# Designing a nanobody against a Rhodomicrobium DUF2441 protein

Our target is a DUF2441 domain-containing protein from Rhodomicrobium.

Here is its sequence: MQRTYFHCAPLPLHIGSIIYQGNWGRLFSLYEAKPGEGLPTNAFKEVVLELSRKLYAPDAPSRLDCVFVTPTIEEAIAFRNKYQRTNLIYEVTPVGEAPPLHVGSYELALAPYPQKYFQAIFDMGRDYWTVPATANREVLIGSPVRIEHMCEVPTPPALVFT

And here is our starting nanobody, numbered sequentially along the chain: QVQLQQSGGGLVQAGGSLRLSCAASGRGFSTYNAGWFRQAPGKEREFVGGIRAKDGSTTYADSVRGRFTISRDDAKATVYLQMNSLKPEDTAVYYCATTESSSSLRYMNIYLIWGQGTQVTVSS

Predicted structure:
């Protein structure tokens, strides 16, 4: 269905509720420096991604001021099963017309660093904003979204380590 | 969900013309903006041109301005790329794509739905 996306959320949400952009960015705004500790790796990645956005895609929504969704239920289920196994999945629609969008690869953003990470993180930042995402897609929506209904989805399969 | 089916393309001599079509299926075509992109072997996909649904305004890459024209037919849910004065350098696989976004149509990462691609070969 046109203008329908899927959002993974950790809490039950009422139909008609609005999810405002910026939840991911607000999480990082709560981080505090501790004496003797370096920056958390995720915060470091997000700084690189935001600076890269300003360089390569300044009109794209910021990861720090967006709602993260997927374009299909299958992609939402795959993401939930891999990263957010207890989350619920909701069908959502953007509030208003024609919001700013960015289609990116969540695998590119979430991949572990190689041991020699310094150049790789610059490449990750550039590629996230410039290389078309064809699989493992996340969509950054630069507007609020409305909850349309909770999706009825299978529970995640059990993890198998052998 | 919207699906895009491309048609047209083929072999044409330099100086010739060709029209590519990109037909949408599913609901809501009238609200989608469209873009045309192309990819030559060994090169990155590049913007060719785009058209907005709301006002029909168009934008083009400098390399094709004045030679290529984009139009849309909402009744047929189809976007067209008319290519005139073709050059061997225009040889590529051409892709259409659609987006709901208000962002720049040149920006490849706003497009969720892509056509399958159509080969255009321009011989000298």
């Amino acid at each position: 269905m046109q203008r329908t996306y899927f959002h993974c959320a950790p809490l039950p949400l009422h139909i008609g509720s609005i999810i405002y952009q910026g939840n991911w960015g607000r999480l990082f705004s709560l981080y505090e420096a501790k004496p003797g500790e370096g920056l958390p790796t995720n915060a470091f990645k997000e700084v690189v991604l935001e600076l890269s956005r300003k360089l390569y895609a300044p009109d794209a929504p910021s990861r720090l001021d967006c709602v993260f969704v997927t374009p299909t239920i299958e992609e939402a289920i795959a993401f939930r099963n891999k990263y957010q196994r207890t989350n619920l999945i909701y069908e959502v629609t953007p509030v208003g017309e024609a919001p700013p969008l960015h289609v990116g690869s969540y695998e590119l953003a979430l991949a572990p660093y190689p041991q020699k990470y310094f150049q790789a993180i610059f490449d990750m930042g550039r590629d996230y904003w410039t290389v078309p995402a064809t699989a493992n897609r996340e969509v950054l929506i630069g507007s609020p979204v409305r909850i349309e209904h909770m999706c009825e989805v299978p529970t995640p399969p059990a993890l198998v380590f052998t | 969900q919207v699906q895009l089916q491309q048609s047209g393309g083929g072999l044409v001599q330099a100086g010739g013309s060709l029209r590519l079509s990109c037909a949408a299926s599913g609901r809501g075509f009238s609200t989608y903006n469209a873009g045309w992109f192309r990819q030559a072997p060994g090169k990155e996909r590049e913007f060719v041109g785009g058209i907005r649904a709301k006002d029909g305004s168009t934008t083009y890459a400098d390399s094709v301005r004045g030679r290529f024209t984009i139009s849309r037919d909402d009744a047929k849910a189809t976007v067209y790329l008319q290519m005139n004065s073709l050059k061997p350098e225009d040889t590529a696989v051409y892709y259409c794509a659609t987006t709901e976004s208000s962002s720049s149509l040149r920006y490849m990462n706003i497009y969720l739905i892509w056509g399958q691609g159509t080969q255009v070969t321009v011989s000298s």

All the structures and binding effects are computed rather than measured, so they may be mistaken.

## The CDR3 serines and CDR1

We begin with S103P, in CDR3 of the binder, where the serine just grazes target D59, P100 and L101. Against the target, S103P makes for a far worse predicted binder, with no reliable bound arrangement. Proline restricts the backbone, so perhaps the loop cannot take the shape it needs. The starting sequence remains our template, meaning the best design so far, on which the next is built.

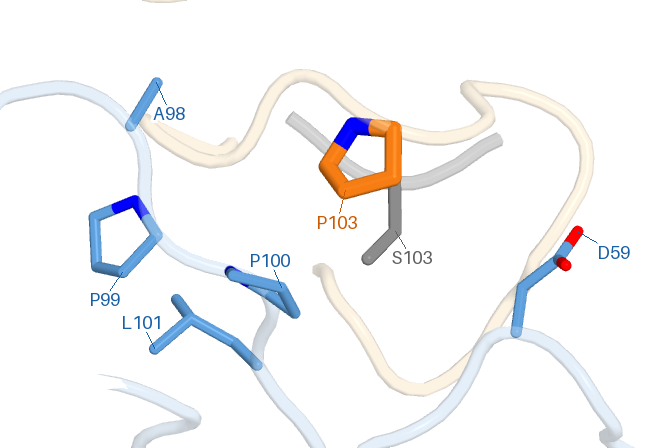
S103P near target D59, P100 and L101, with the old side chain gray, the new one orange and target residues blue. These views use one predicted model apiece and draw its polar contacts as dashes; the text counts only contacts that most of the models share.

Now take T31K, in CDR1, where the threonine has no lasting contact with the target. With this mutation, predicted binding is essentially unaffected. The lysine brushes target M1 and E97, and binder R27 settles against M1, while binder S102 loses its backbone-to-backbone hydrogen bond with target A98. These small changes may cancel out. We keep the threonine.

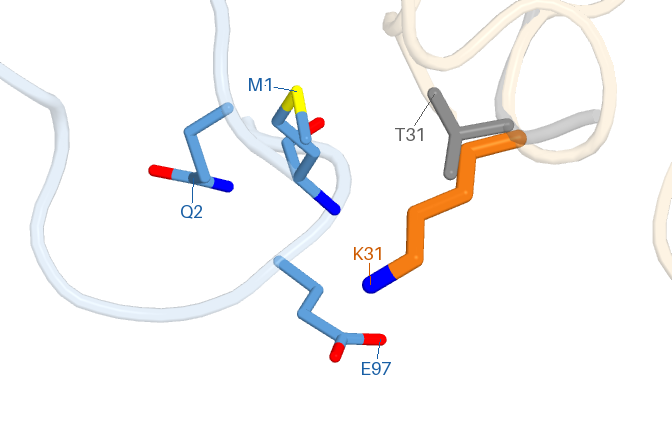
T31K beside target M1, Q2 and E97.

Also in CDR1, R27N replaces an arginine that has no steady partner on the target. It seems to leave computed affinity about where it was. The asparagine only skims target M1, which suggests that little depends on this side chain, and the template stays.

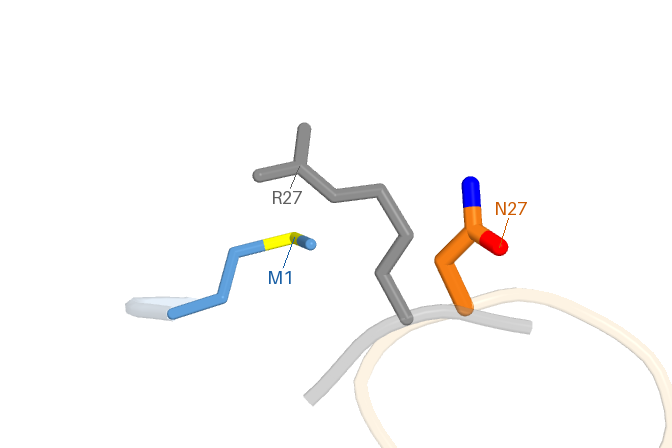
R27N shown with target M1.

## The patch around target D59

Consider Y107R, in CDR3. The tyrosine rests on target A57 and A60, and it hydrogen-bonds to target H102 and the backbone of W129. Y107R makes for a better binder in the prediction.

The arginine gives up W129 but keeps the other contacts, and it adds a salt bridge with target D59 and a hydrogen bond to the backbone of target L101. The backbone of binder S104 now bonds to D59 as well. Arginine probably suits this patch because its long stem can cover the alanines while its positive tip meets the aspartate. This design becomes our template.

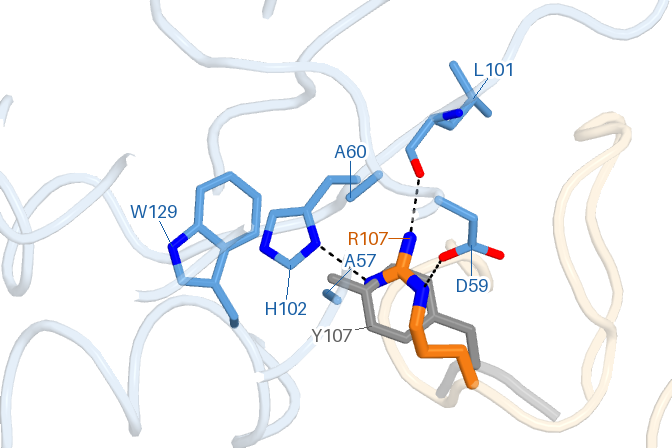
Y107R among target A57, D59, A60, L101, H102 and W129.

## CDR1 and the contacts along the target's strands

With R107 in place, we return to T31K. Here the threonine lightly touches target M1. As for modelled binding, it hardly changes. The lysine lies more fully against M1, but contact with the very end of the target chain appears to be worth little, and we do not adopt it.

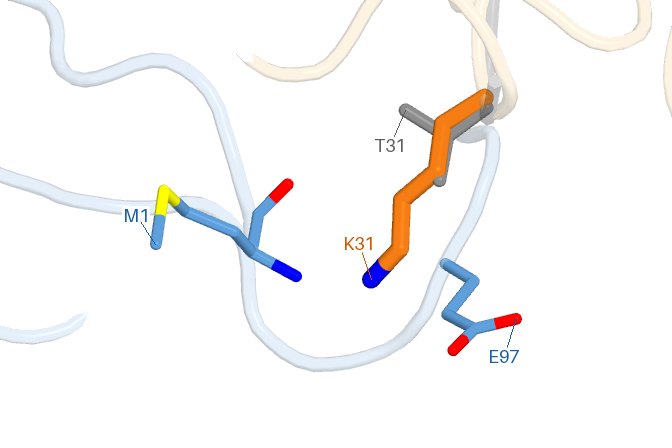
T31K near target M1 and E97.

Next comes S101D+S102A+L112V, all in CDR3. Binder S101 leans on target L101 and hydrogen-bonds to the backbones of P99 and L101. Binder S102 sits against target A98 and bonds to its backbone, while binder L112 nestles among target R3, Y5, P71 and V103. The combination seems to leave predicted affinity intact.

The aspartate keeps the bond to target L101 and contacts both it and P100. The alanine lets go of the target, and the valine retains P71 and makes a backbone hydrogen bond to target R137. Binder S104 and R107 lose their polar links to target D59. The contacts do not readily explain why so many losses cost so little. The template is unchanged.

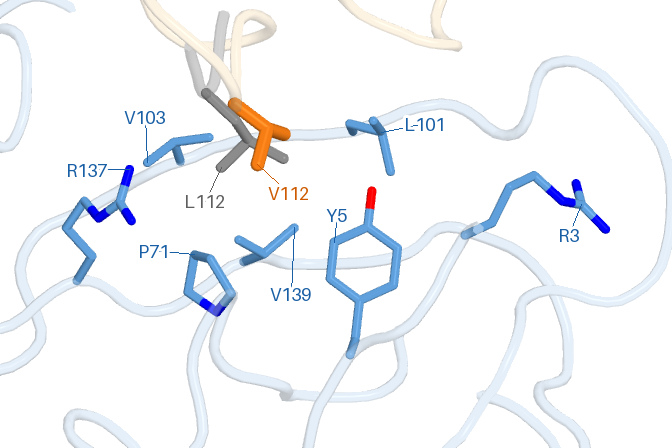
L112V with target R3, Y5, P71, V103 and R137.

What about I110L? This CDR3 isoleucine makes only glancing contact with target L101 and V103. The mutation makes for a far worse predicted binder, and the complex no longer has a dependable geometry. Leucine merely moves a branch in the side chain, and such faint contacts do not explain the size of the drop. We stay with isoleucine.

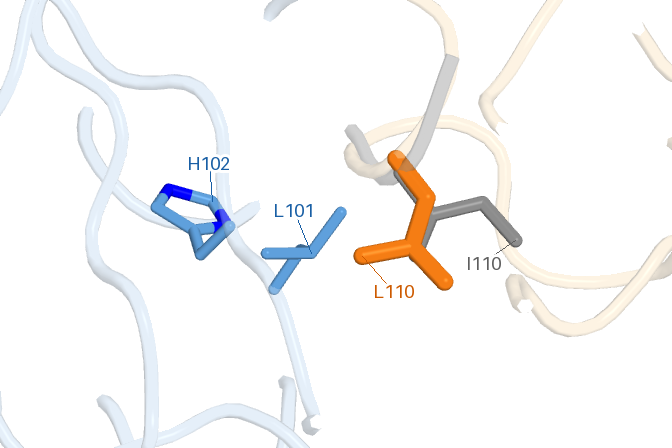
I110L next to target L101 and H102.

One position earlier, we have N109W. The asparagine lies against target H102, pairs backbone to backbone with V103, and also hydrogen-bonds to the backbones of V103 and V131. With N109W, computed binding suffers badly. No convincing placement emerges, plausibly because tryptophan is too large for a position held so close to the target's strand. We set it aside.

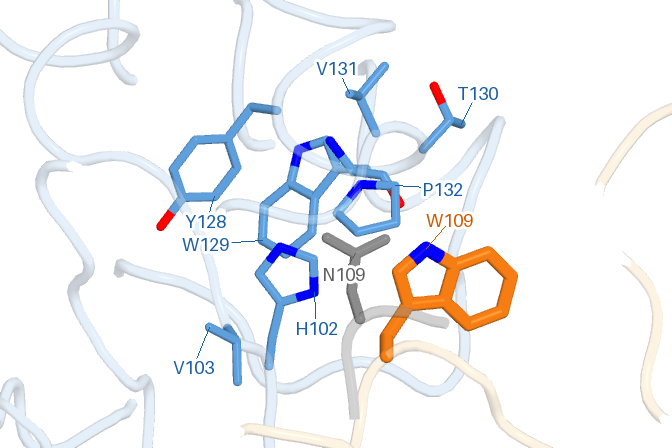
N109W amid target H102, V103, W129 and V131.

Back in CDR1, Y32K replaces a tyrosine that just reaches target R3. It seems to leave modelled affinity much the same. The lysine finds no stable contact, so the ring's touch on R3 probably contributes little. The template keeps its tyrosine.

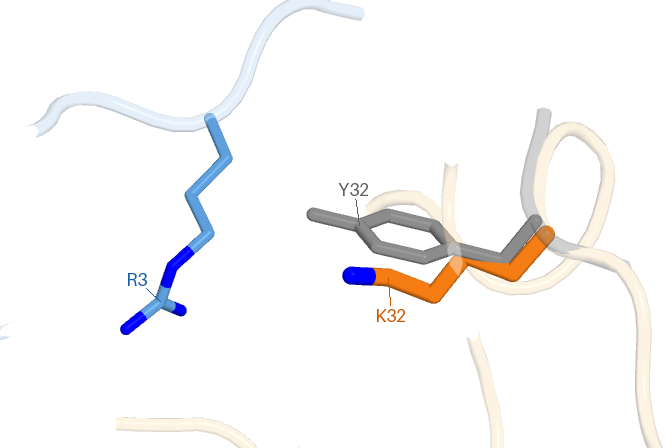
Y32K alongside target R3.

Now Y111P, in CDR3, where the tyrosine only brushes target V103. Against the target, we get a far worse predicted binder, one that cannot be positioned with any certainty. Since the side chain touches so little, the likelier cause is loop structure: proline removes a backbone hydrogen-bond donor, and the lost ring may also have supported the loop. We leave it behind.

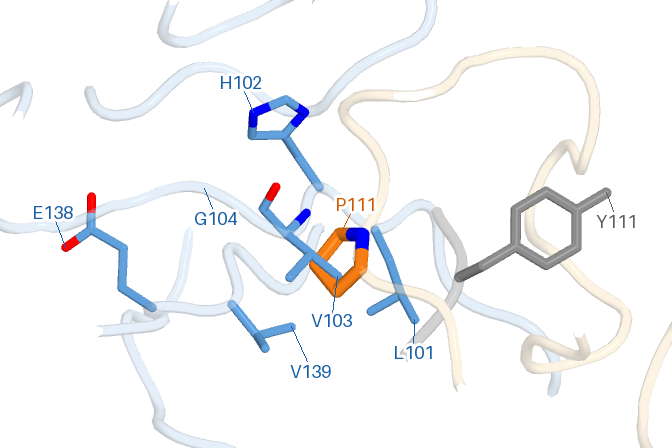
Y111P laid onto the template's pose, near target H102, V103 and V139.

Y32V puts a small, branched residue in place of the CDR1 tyrosine that grazes target R3. Here, predicted binding is practically unaffected. Valine, like lysine, makes no persistent contact, again suggesting that this position is peripheral. The template stands.

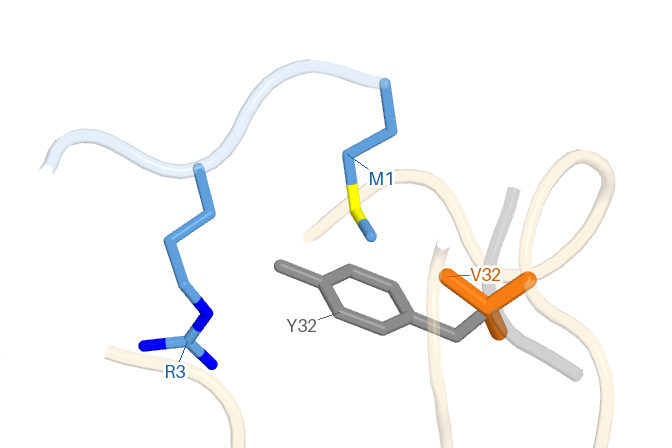
Y32V shown with target M1 and R3.

Let us look at S101F+N109R+Y111N. In the template's CDR3, S101 bonds to the target backbone at P99 and L101, N109 engages target H102, V103 and V131, and Y111 skims V103. Together the mutations seem to diminish computed affinity sharply, leaving no trustworthy bound structure. Crowding at binder positions 101 and 109 is a reasonable guess, but we cannot single out one mutation. None is carried forward.

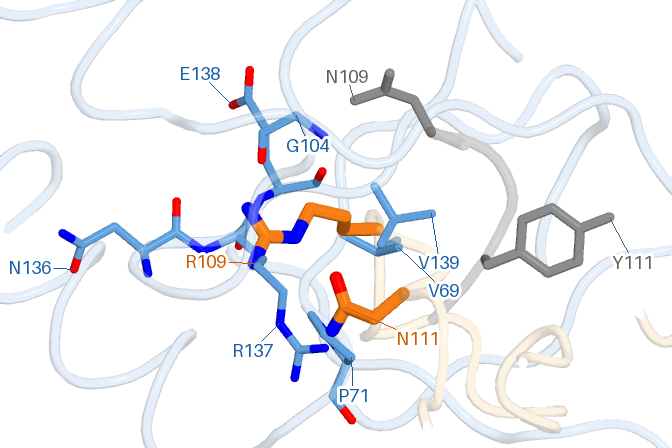
N109R+Y111N overlaid on the template's pose, near target P71, G104, R137 and V139.

## CDR3 between target A98 and D59

The next design is S102G+S104F+R107L. Binder S102 holds target A98, the backbone of binder S104 bonds to target D59, and binder R107 forms the salt bridge with D59 while contacting target A57, A60, L101 and H102. This set makes for a far worse binder in the prediction, with no clear way of docking. Losing the arginine's charge could well matter, though the other two mutations may share the blame. We keep the template.

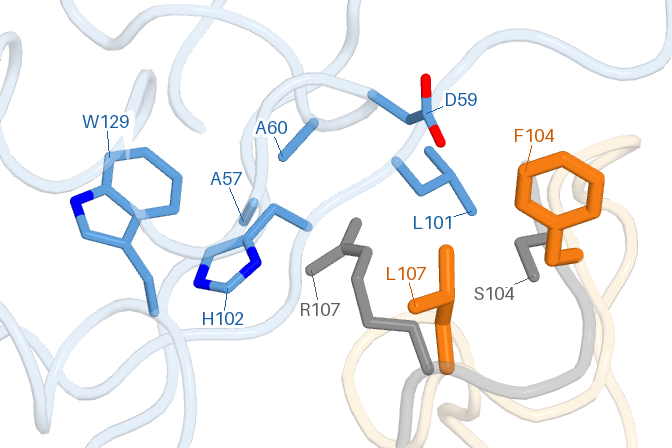
S104F+R107L around target A57, D59, A60 and H102.

Now S101L by itself, replacing the serine that rests on target L101 and bonds to the backbones of P99 and L101. On this change, modelled binding suffers. Leucine still touches L101, but both hydrogen bonds go, and neighbouring binder S102 loses its whole hold on target A98. Since aspartate is tolerated here in a combination, the position seems to prefer a compact side chain that can hydrogen-bond. Serine stays.

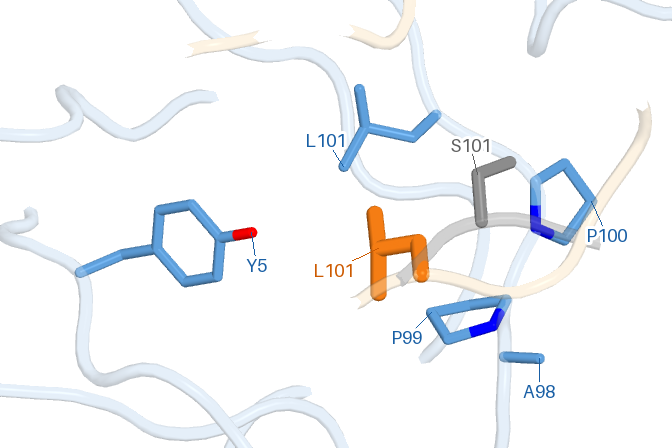
S101L beside target A98, P99, P100 and L101.

S103G removes the serine side chain that sits in loose contact with target D59, P100 and L101. It seems to enhance predicted affinity. The glycine has no steady contact of its own, so direct interactions do not account for the gain. Recall the proline at this position: both results would fit a loop that benefits from backbone freedom here. S103G joins Y107R in the template.

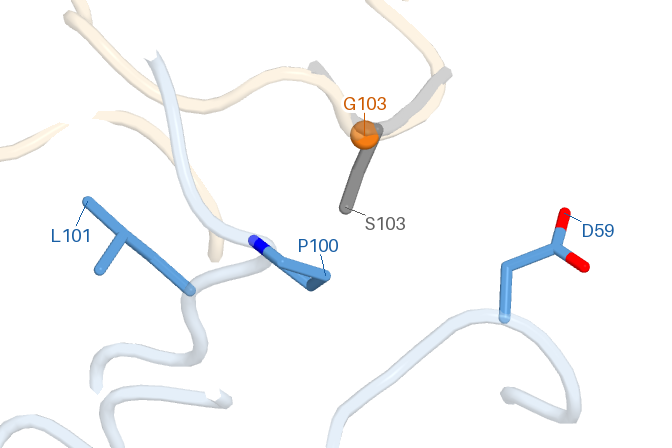
S103G near target D59, P100 and L101.

## The target's L101–V103 strand and its surroundings

Consider T31K+N109S+I110L. In this template, binder T31 has no regular target contact, N109 engages target H102, V103 and V131, and I110 lightly meets target L101 and V103. Against the target, the trio makes for a better predicted binder, and it becomes the template.

The serine keeps the backbone pairing with target V103 and still lies against H102, now hydrogen-bonding to it, although the asparagine's other bonds are gone. The lysine grazes target M1, and the leucine grazes target L101. Binder R107 loses its bond to H102 but settles against target D59. Binder S102 loses a backbone bond with target P99, and binder L112 comes away from target Y5.

Notice that T31K alone is neutral and I110L alone is very damaging in earlier templates. It is tempting to credit N109S, but no design isolates it, and G103 is now present too. What we can say is that the effect of I110L depends on its surroundings.

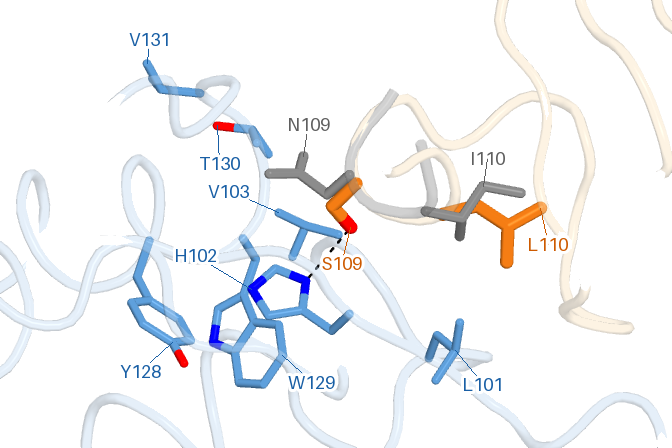
N109S+I110L with target L101, H102, V103 and V131.

We turn to S102W, replacing the CDR3 serine that sits against target A98 and bonds to its backbone. With this mutation, computed binding suffers severely, and the nanobody has no well-defined position on the target. Alanine is tolerated here in a combination, so the bulk of tryptophan is a likelier problem than the missing hydroxyl. We retain serine.

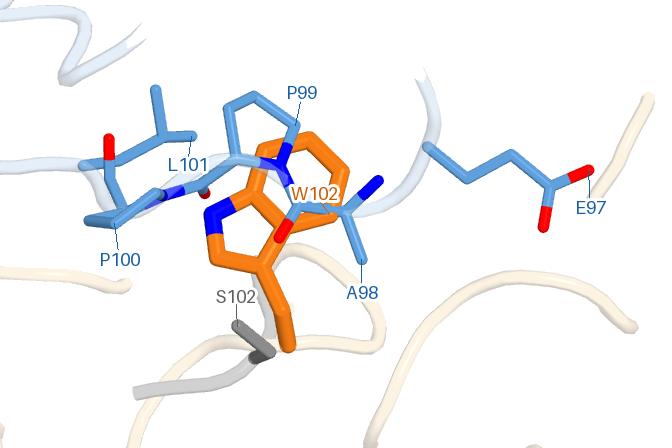
S102W placed on the template's pose, near target E97, A98 and P99.

E100W replaces a CDR3 glutamate that hydrogen-bonds to target Y5. It seems to diminish predicted affinity greatly. Yet the tryptophan also bonds to Y5, and it lies against target R3, Y5 and L101, so the contacts alone do not explain the loss. Perhaps the negative charge near R3 matters, or the large ring strains the loop. The glutamate stays.

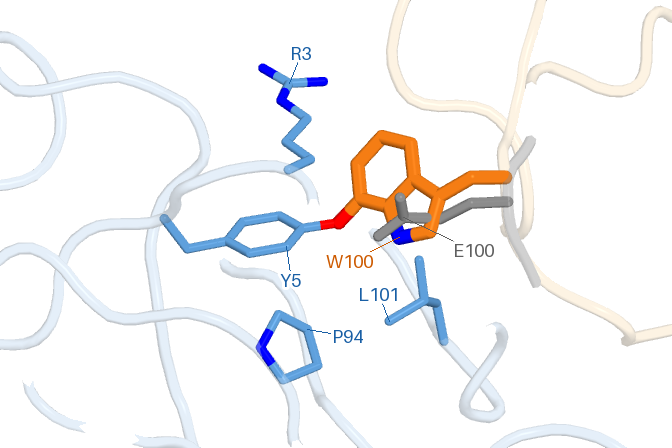
E100W among target R3, Y5, P94 and L101.

## The whole interface

Our best design is T31K+S103G+Y107R+N109S+I110L. It is predicted to bind far better than the starting nanobody, and its interface is modelled with confidence.

Here is its sequence: QVQLQQSGGGLVQAGGSLRLSCAASGRGFSKYNAGWFRQAPGKEREFVGGIRAKDGSTTYADSVRGRFTISRDDAKATVYLQMNSLKPEDTAVYYCATTESSGSLRRMSLYLIWGQGTQVTVSS

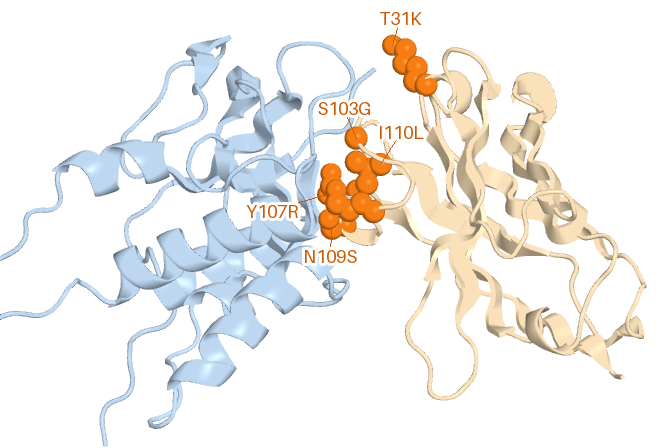
The final complex, with the target pale blue, the binder pale orange and side chains that differ from the start as orange spheres.

So what does this target want? The predictions favor an interface carried by CDR3, with much of its hydrogen bonding directed at the target's backbone. They favor small polar residues at binder positions 101, 102 and 109, facing the target from A98 to V103, and glutamate at 100, bonding to target Y5. They favor arginine at 107, pairing with target D59 alongside the backbone of binder S104. Hydrophobic contact comes from binder M108 on target P132 and binder L112 on target R3, P71 and V103. Glycine is preferred at binder position 103, probably for flexibility, while the single CDR1 mutations make little difference.

The predictions argue against proline at binder positions 103 and 111, and against bulky replacements at 100, 101, 102 and 109, even where they add contacts. They also call for care at 110, where leucine fares badly as a single mutation and yet belongs to the best design.